Interviewer: The target is the ParE-like toxin of a type II ParDE toxin-antitoxin system from Betaproteobacteria: MKRVRFHEAARDELIHEVLYYKSISAALGERFMAAVEQAVQLAAEFPAMGSPYRHGTRRCFPRKFPFSVVYVEREDEIHVLALAPDSRKPGYWRARRNDG

The starting antibody Fv, numbered sequentially along each chain, is: VH: EVQLLESGGGLVQPGGSLRLSCAASGFTIENVSMSWVRQAPGKGLEWVSSISRIFGSPYYADSVKGRFTISRDNSKNTLYLQMNSLRAEDTAVYYCARLPGTKKNSSNSKVVWGQGTTVTVSS VL: QAVLTQPASLSASPGASASLTCTLRSGDNVGGYVIYWYQQKPGSPPQYLLRYWNEQFKQQGSGVPSRFSGSKDASANAGILLISGLQSEDEADYYCMIKDGGIWVFGGGTKLTVL

Designer: Every structure and binding outcome here is a computed prediction, and none is a measurement.

Interviewer: Using H: and L: for the binder's heavy and light chains, and no prefix for the target, what do H:L99F and L:W53F do?

Designer: Predicted binding is improved, and this variant becomes the template. In CDR-H3, H:F99 keeps the leucine's contact with M1 and trades Q41 for E45. In CDR-L2, the smaller ring of L:F53 retains M49 but gives up L42 and F46. The new rings may fit better, but neither edit can be credited alone.

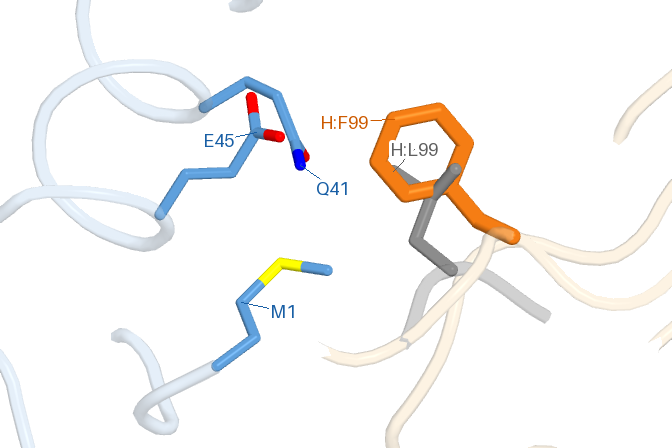
H:L99F beside target M1, Q41 and E45, with the old side chain gray, the new one orange and the target's residues blue. Throughout, dashed lines are the polar contacts of just the one model drawn; a bond that most other predictions lack is treated as absent in the text.

Interviewer: How about L:Y33N, L:R51M and L:K99N?

Designer: That is a much poorer predicted binder, with no reliable placement on the target. In the template, framework residue L:R51 forms a salt bridge with E45 and rests against F46, L:K99 engages Q38 and Q41, and L:Y33 grazes Q38 and R63. Removing the positive partner of E45 is one plausible cause.

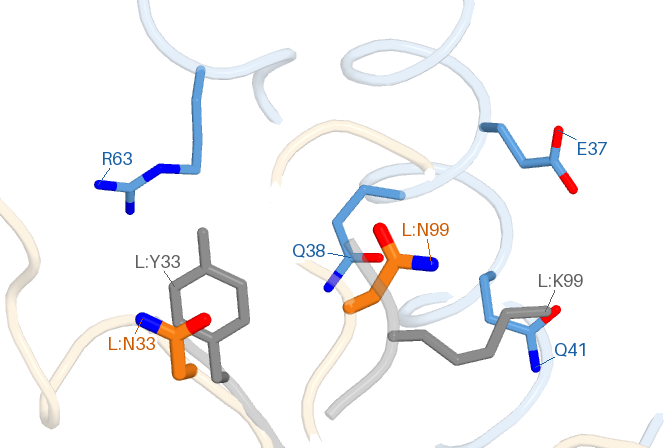
L:K99N and L:Y33N near target Q38, Q41 and R63, with the variant overlaid on the template's pose.

Interviewer: What happens with H:F99N, L:D28F and L:F53M?

Designer: Predicted binding is essentially unchanged, so the template stays. H:N99 keeps M1 but loses E45, while neighbouring H:P100 gains a backbone hydrogen bond with M1, perhaps compensating. L:M53 meets M49 as the phenylalanine does, and L:F28 gives up only a faint contact with R63.

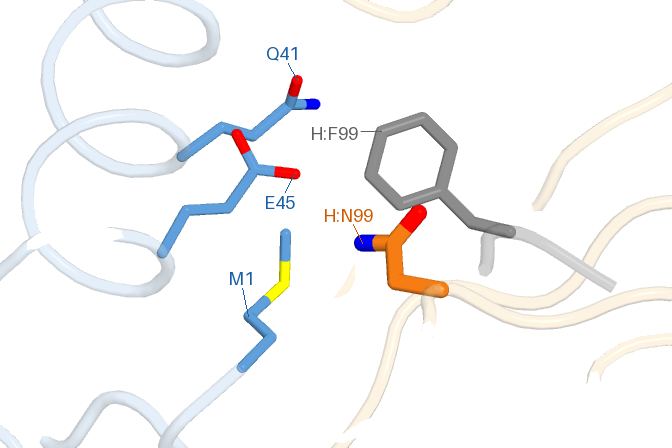
H:F99N with target M1, Q41 and E45.

Interviewer: And H:F55R, H:T102K and L:Y36K together?

Designer: Predicted binding is sharply reduced, and the binding arrangement becomes uncertain. In the template, H:F55 of CDR-H2 lies against L14, M33, V36 and E37, H:T102 hydrogen-bonds to the M1 backbone, and L:Y36 to E45. Putting a charge on that largely hydrophobic patch is probably costly, though either lysine could contribute.

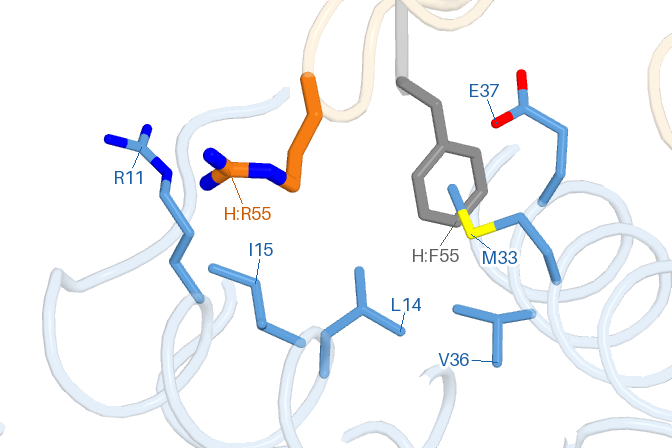
H:F55R among target L14, M33, V36 and E37.

Interviewer: What does L:F57Y do alone?

Designer: It gives a far poorer predicted binder. L:F57, in CDR-L2, sits against F46, A48 and M49 in a target loop. Tyrosine adds only a hydroxyl, which may be unwelcome on this nonpolar surface, but the variant has no dependable pose to show why.

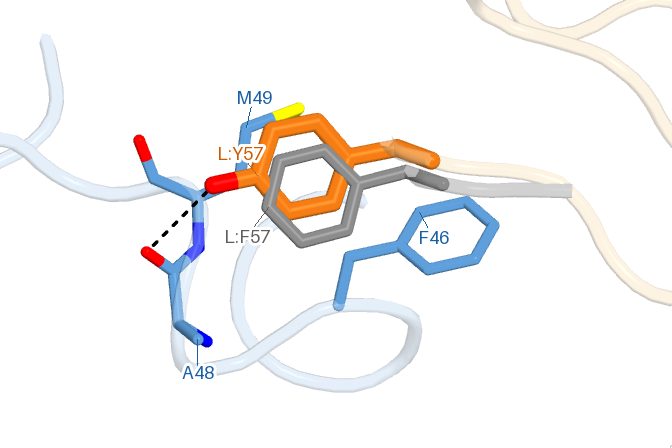
L:F57Y beside target F46, A48 and M49.

Interviewer: What about L:K99R, in CDR-L3?

Designer: This is a better predicted binder and becomes the template. Like the lysine, the arginine lies against Q41 and makes a backbone hydrogen bond to Q38, but it also hydrogen-bonds to Q41. Its guanidinium group offers more reach and more donors, which probably suits this polar face of the helix.

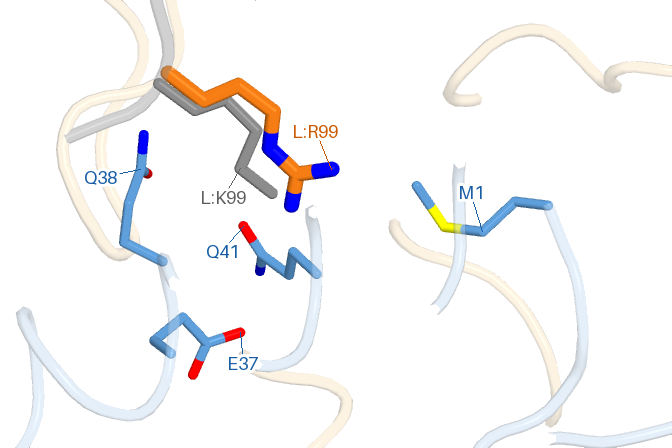
L:K99R with target E37, Q38 and Q41.

Interviewer: How does H:R53Y fare with H:F99N?

Designer: Predicted binding stays about the same, and neither edit is kept. In CDR-H2, H:Y53 exchanges the arginine's hydrogen bond to the K2 backbone for packing against M1, V4 and Q41. H:N99 again loses E45, and H:P100 gains a bond to the M1 backbone as H:T102 loses its own. The trades appear to cancel.

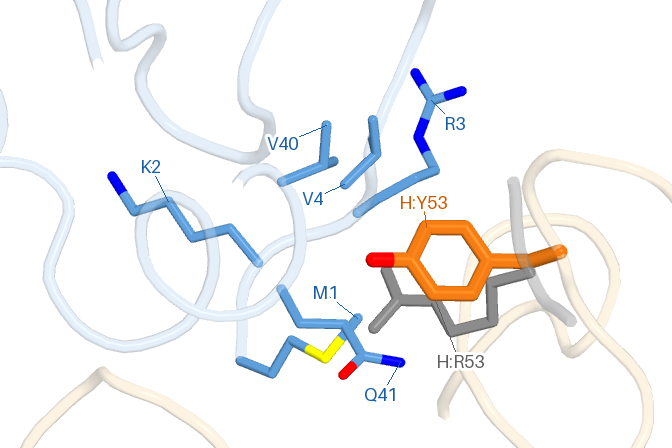
H:R53Y near target M1, K2, V4 and Q41.

Interviewer: And L:Y36D, in CDR-L1?

Designer: Predicted binding is reduced. The tyrosine hydrogen-bonds to E45, whereas aspartate makes no lasting target contact, presumably because it is short and shares the glutamate's charge. L:R99 picks up a salt bridge with E45, but H:T102 loses its bond to M1.

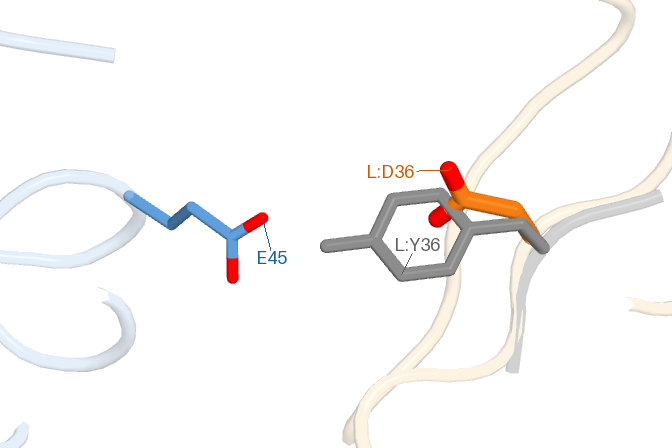
L:Y36D and target E45.

Interviewer: What comes of H:S57T with H:F99Y?

Designer: A much poorer predicted binder. H:T57 merely brushes M33, as the serine does, while H:Y99 leaves M1 and E45 for Q41. Leucine, phenylalanine and asparagine here all reach M1, so losing that contact may matter, although the threonine cannot be ruled out.

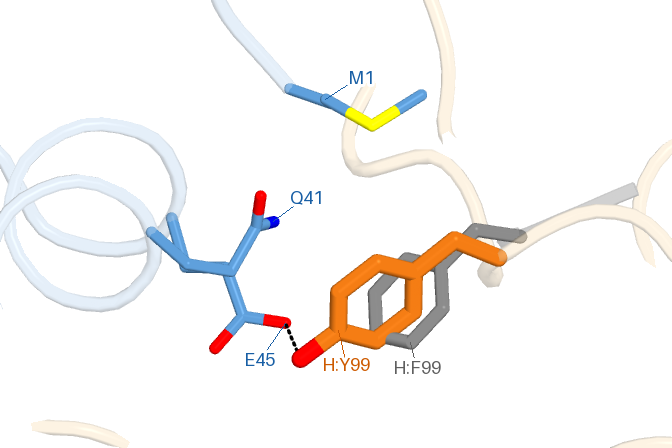
H:F99Y with target M1, Q41 and E45.

Interviewer: Suppose the edits are H:F55I, H:T102Y and L:Y36R?

Designer: Then predicted binding is reduced. H:I55 still meets L14 and M33 but no longer reaches V36. H:Y102 loses the threonine's hydrogen bond to the M1 backbone and only skims M1 and E45. L:R36 replaces a hydrogen bond to E45 with a salt bridge, which apparently cannot offset those losses.

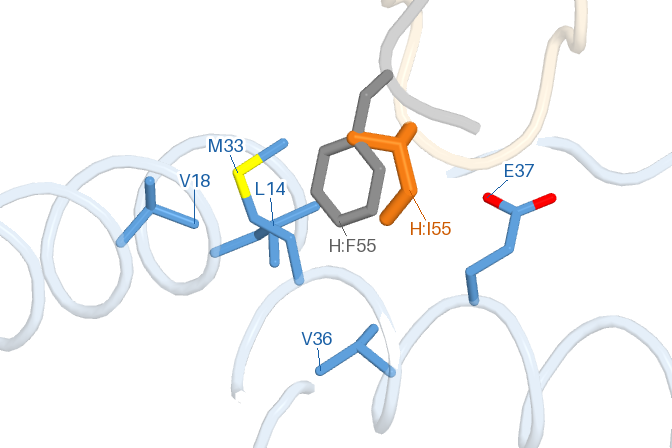
H:F55I among target L14, M33 and V36.

Interviewer: What does L:F57Y do on the template carrying L:R99?

Designer: It makes a poorer predicted binder here too. This time the ring stays against F46, A48 and M49 and even adds a hydrogen bond to the A48 backbone, so the contacts don't explain the drop. Stripping water from the hydroxyl may cost more than the bond returns.

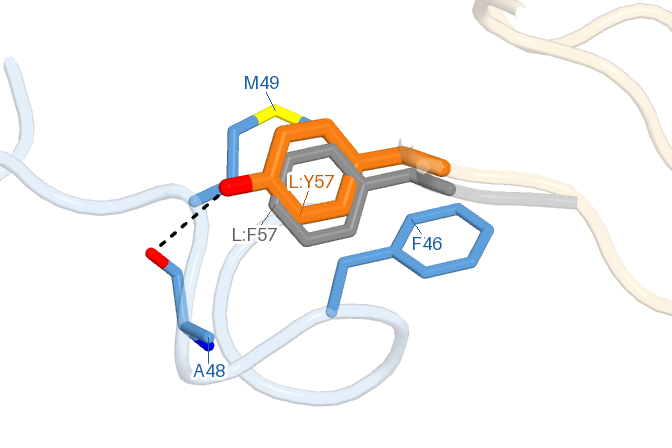
L:F57Y with target F46, A48 and M49.

Interviewer: How about H:S52T, H:R53Y and H:G56N, all in CDR-H2?

Designer: Predicted binding is improved, and all three enter the template. H:T52 keeps the hydrogen bond to E37 and, with an extra methyl group, also packs against it. H:Y53 bonds to the K2 backbone as the arginine does, and H:N56, like the glycine, has no stable contact. Nearby, H:I54 shifts from F6 and E37 to V4 and Q41, while H:F55 gains F6. The loop seems to settle better as a whole, with no single edit shown to be responsible.

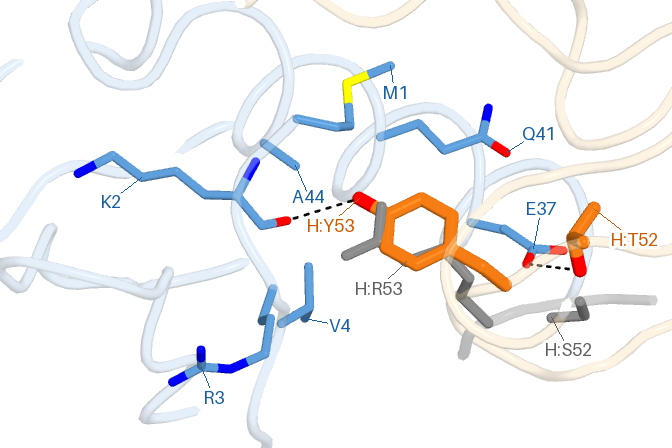
H:R53Y and H:S52T near target K2, V4, E37 and Q41.

Interviewer: What follows from H:S57R and H:K110D?

Designer: Predicted binding is reduced. The CDR-H2 serine only grazes E37, whereas H:R57 leans on M33. Neither residue at H:110 steadily touches the target. Elsewhere, despite some new contacts, H:T102 loses its bond to M1, L:Y36 its packing with E45 and L:R51 its packing with F46, suggesting an unfavorable shift across the interface.

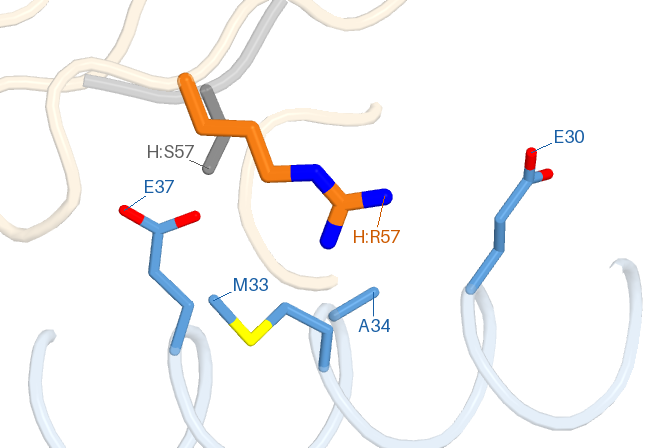
H:S57R near target E30, M33, A34 and E37.

Interviewer: And H:S57R paired with L:W104Y?

Designer: That variant is a far poorer predicted binder. H:R57 meets M33 and forms a salt bridge with E30, while L:104 has no steady contact before or after. However, H:F55 loses its backbone hydrogen bond to E37, H:Y59 leaves A34 and H:F99 leaves M1. The new ion pair may come at the expense of the existing fit.

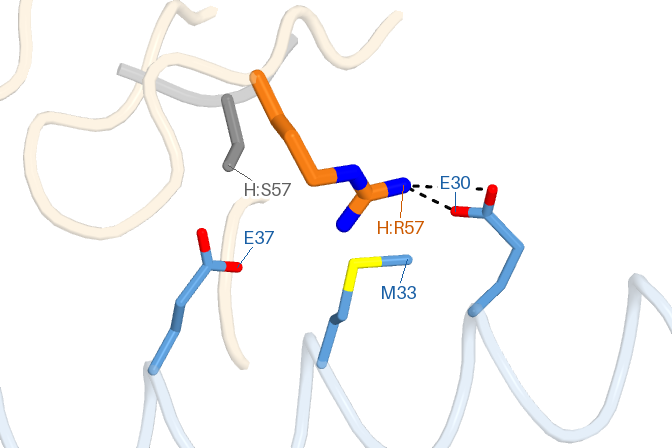
H:S57R with target E30, M33 and E37.

Interviewer: What if H:S57R comes with H:P100G and L:N54S?

Designer: Predicted binding is reduced. H:R57 again reaches E30 and M33, but now sits near the like charge of K22. H:G100 brushes M1 as the proline does, and L:54 remains without a stable contact. H:F55 and H:Y59 suffer the same losses as before. The arginine is a recurring suspect, though it never appears alone.

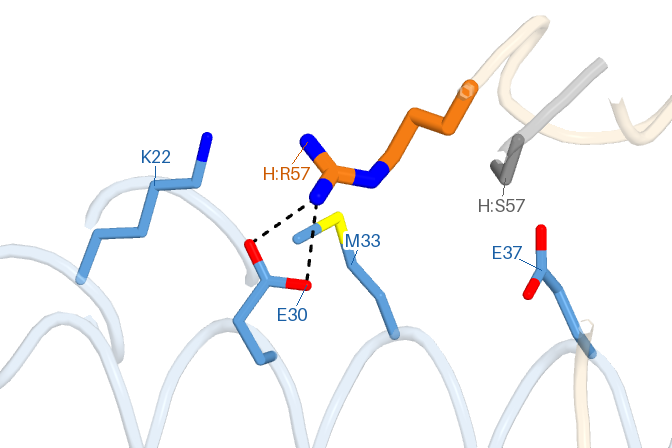
H:S57R beside target K22, E30 and M33.

Interviewer: How do L:G32D, L:E55D and L:W104Y fare?

Designer: They yield a poorer predicted binder. In CDR-L1, L:G32 makes a backbone hydrogen bond to R63, whereas the aspartate simply rests against R63, with no salt bridge despite their opposite charges. The other two positions have no steady target contact either way, so the lost bond is a plausible cause.

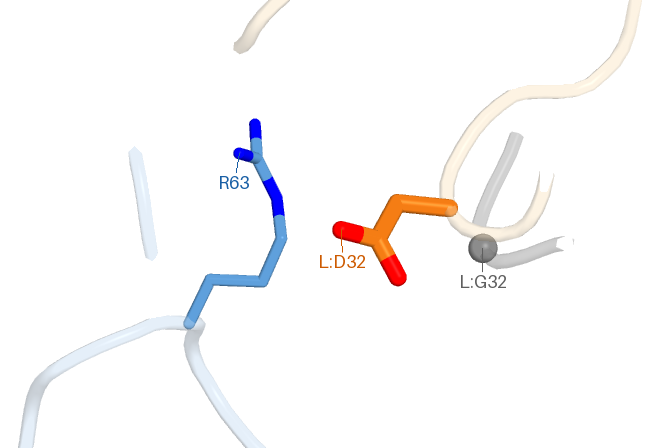
L:G32D and target R63.

Interviewer: What about H:T52E, H:Y59W and L:F53W?

Designer: Predicted binding is reduced. H:E52 still touches E37 but loses the hydrogen bond, and placing one acid against another is probably unfavorable. H:W59 keeps the tyrosine's contacts with A34 and E37 and adds E30, while L:W53 still meets M49. H:Y53 also loses its bond to K2, and H:I54 slips back to F6 and E37.

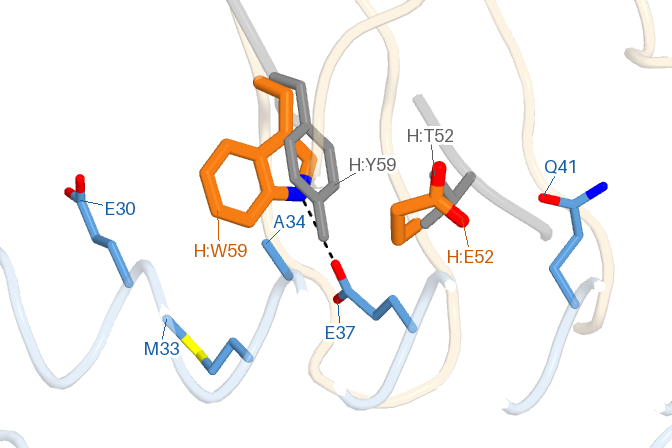
H:Y59W and H:T52E near target E30, A34 and E37.

Interviewer: And H:P100G by itself?

Designer: Predicted binding is greatly reduced. Both residues make only glancing contact with M1, so direct contact doesn't explain it. Proline restricts the backbone and glycine frees it, so CDR-H3 may lose a useful shape. The effects extend to CDR-H2, where H:Y53 loses its bond to K2 and H:I54 trades V4 and Q41 for F6 and E37.

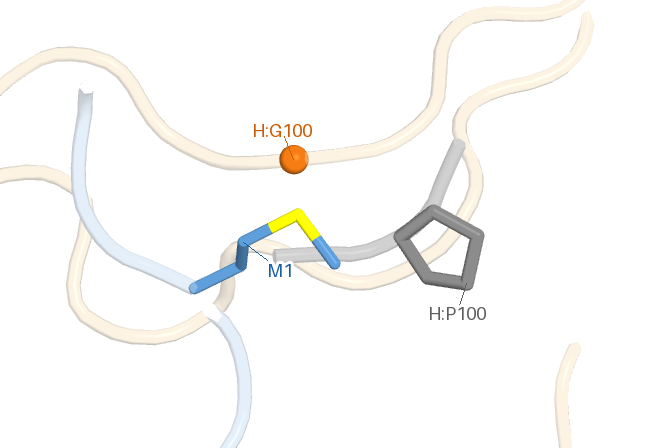
H:P100G beside target M1, with the template overlaid on the variant's pose.

Interviewer: Which design comes out best overall?

Designer: The template carrying H:S52T, H:R53Y, H:G56N, H:L99F, L:W53F and L:K99R. It is a far better predicted binder than the start, with a confidently modelled interface. Its sequence is: VH: EVQLLESGGGLVQPGGSLRLSCAASGFTIENVSMSWVRQAPGKGLEWVSSITYIFNSPYYADSVKGRFTISRDNSKNTLYLQMNSLRAEDTAVYYCARFPGTKKNSSNSKVVWGQGTTVTVSS VL: QAVLTQPASLSASPGASASLTCTLRSGDNVGGYVIYWYQQKPGSPPQYLLRYFNEQFKQQGSGVPSRFSGSKDASANAGILLISGLQSEDEADYYCMIRDGGIWVFGGGTKLTVL

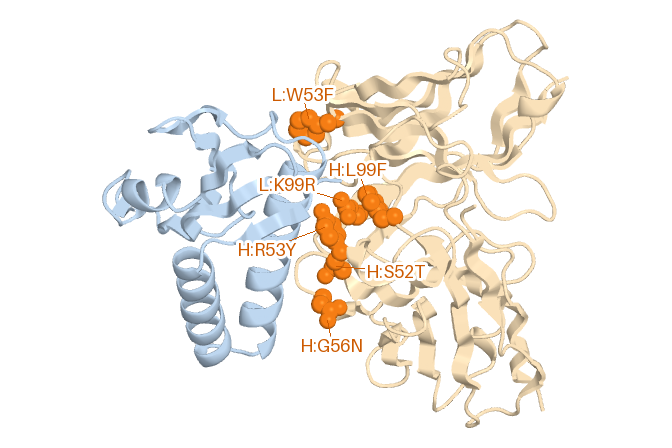
The whole final complex, with the target pale blue, the binder pale orange and side chains that differ from the start as orange spheres.

Interviewer: So what does this target want from a binder?

Designer: The predictions favor hydrophobic side chains on two patches. H:I54 covers V4 and V40 beside an aromatic H:F55 on F6, L14, M33 and V36. On the target's loop, L:F57 covers F46, A48 and M49, with L:F53 also against M49.

Along the helix, they favor polar partners: hydrogen-bond donors at H:52 and H:59 for E37, tyrosine at L:36 and arginine at L:51 for E45, and arginine at L:99, which in the final design engages Q38, Q41 and E45. At the target's N terminus, they favor an H:99 side chain that reaches M1, backbone-binding partners such as H:T102 and H:Y53, and proline at H:100.

They disfavor tyrosine at L:57, aspartate at L:36 and glycine at H:100. Less certainly, since these edits come in groups, they disfavor charge at H:55, glutamate at H:52, arginine at H:57 and tyrosine at H:99. An added hydrogen bond or salt bridge is no guarantee of improved predicted binding, especially when established contacts are lost with it.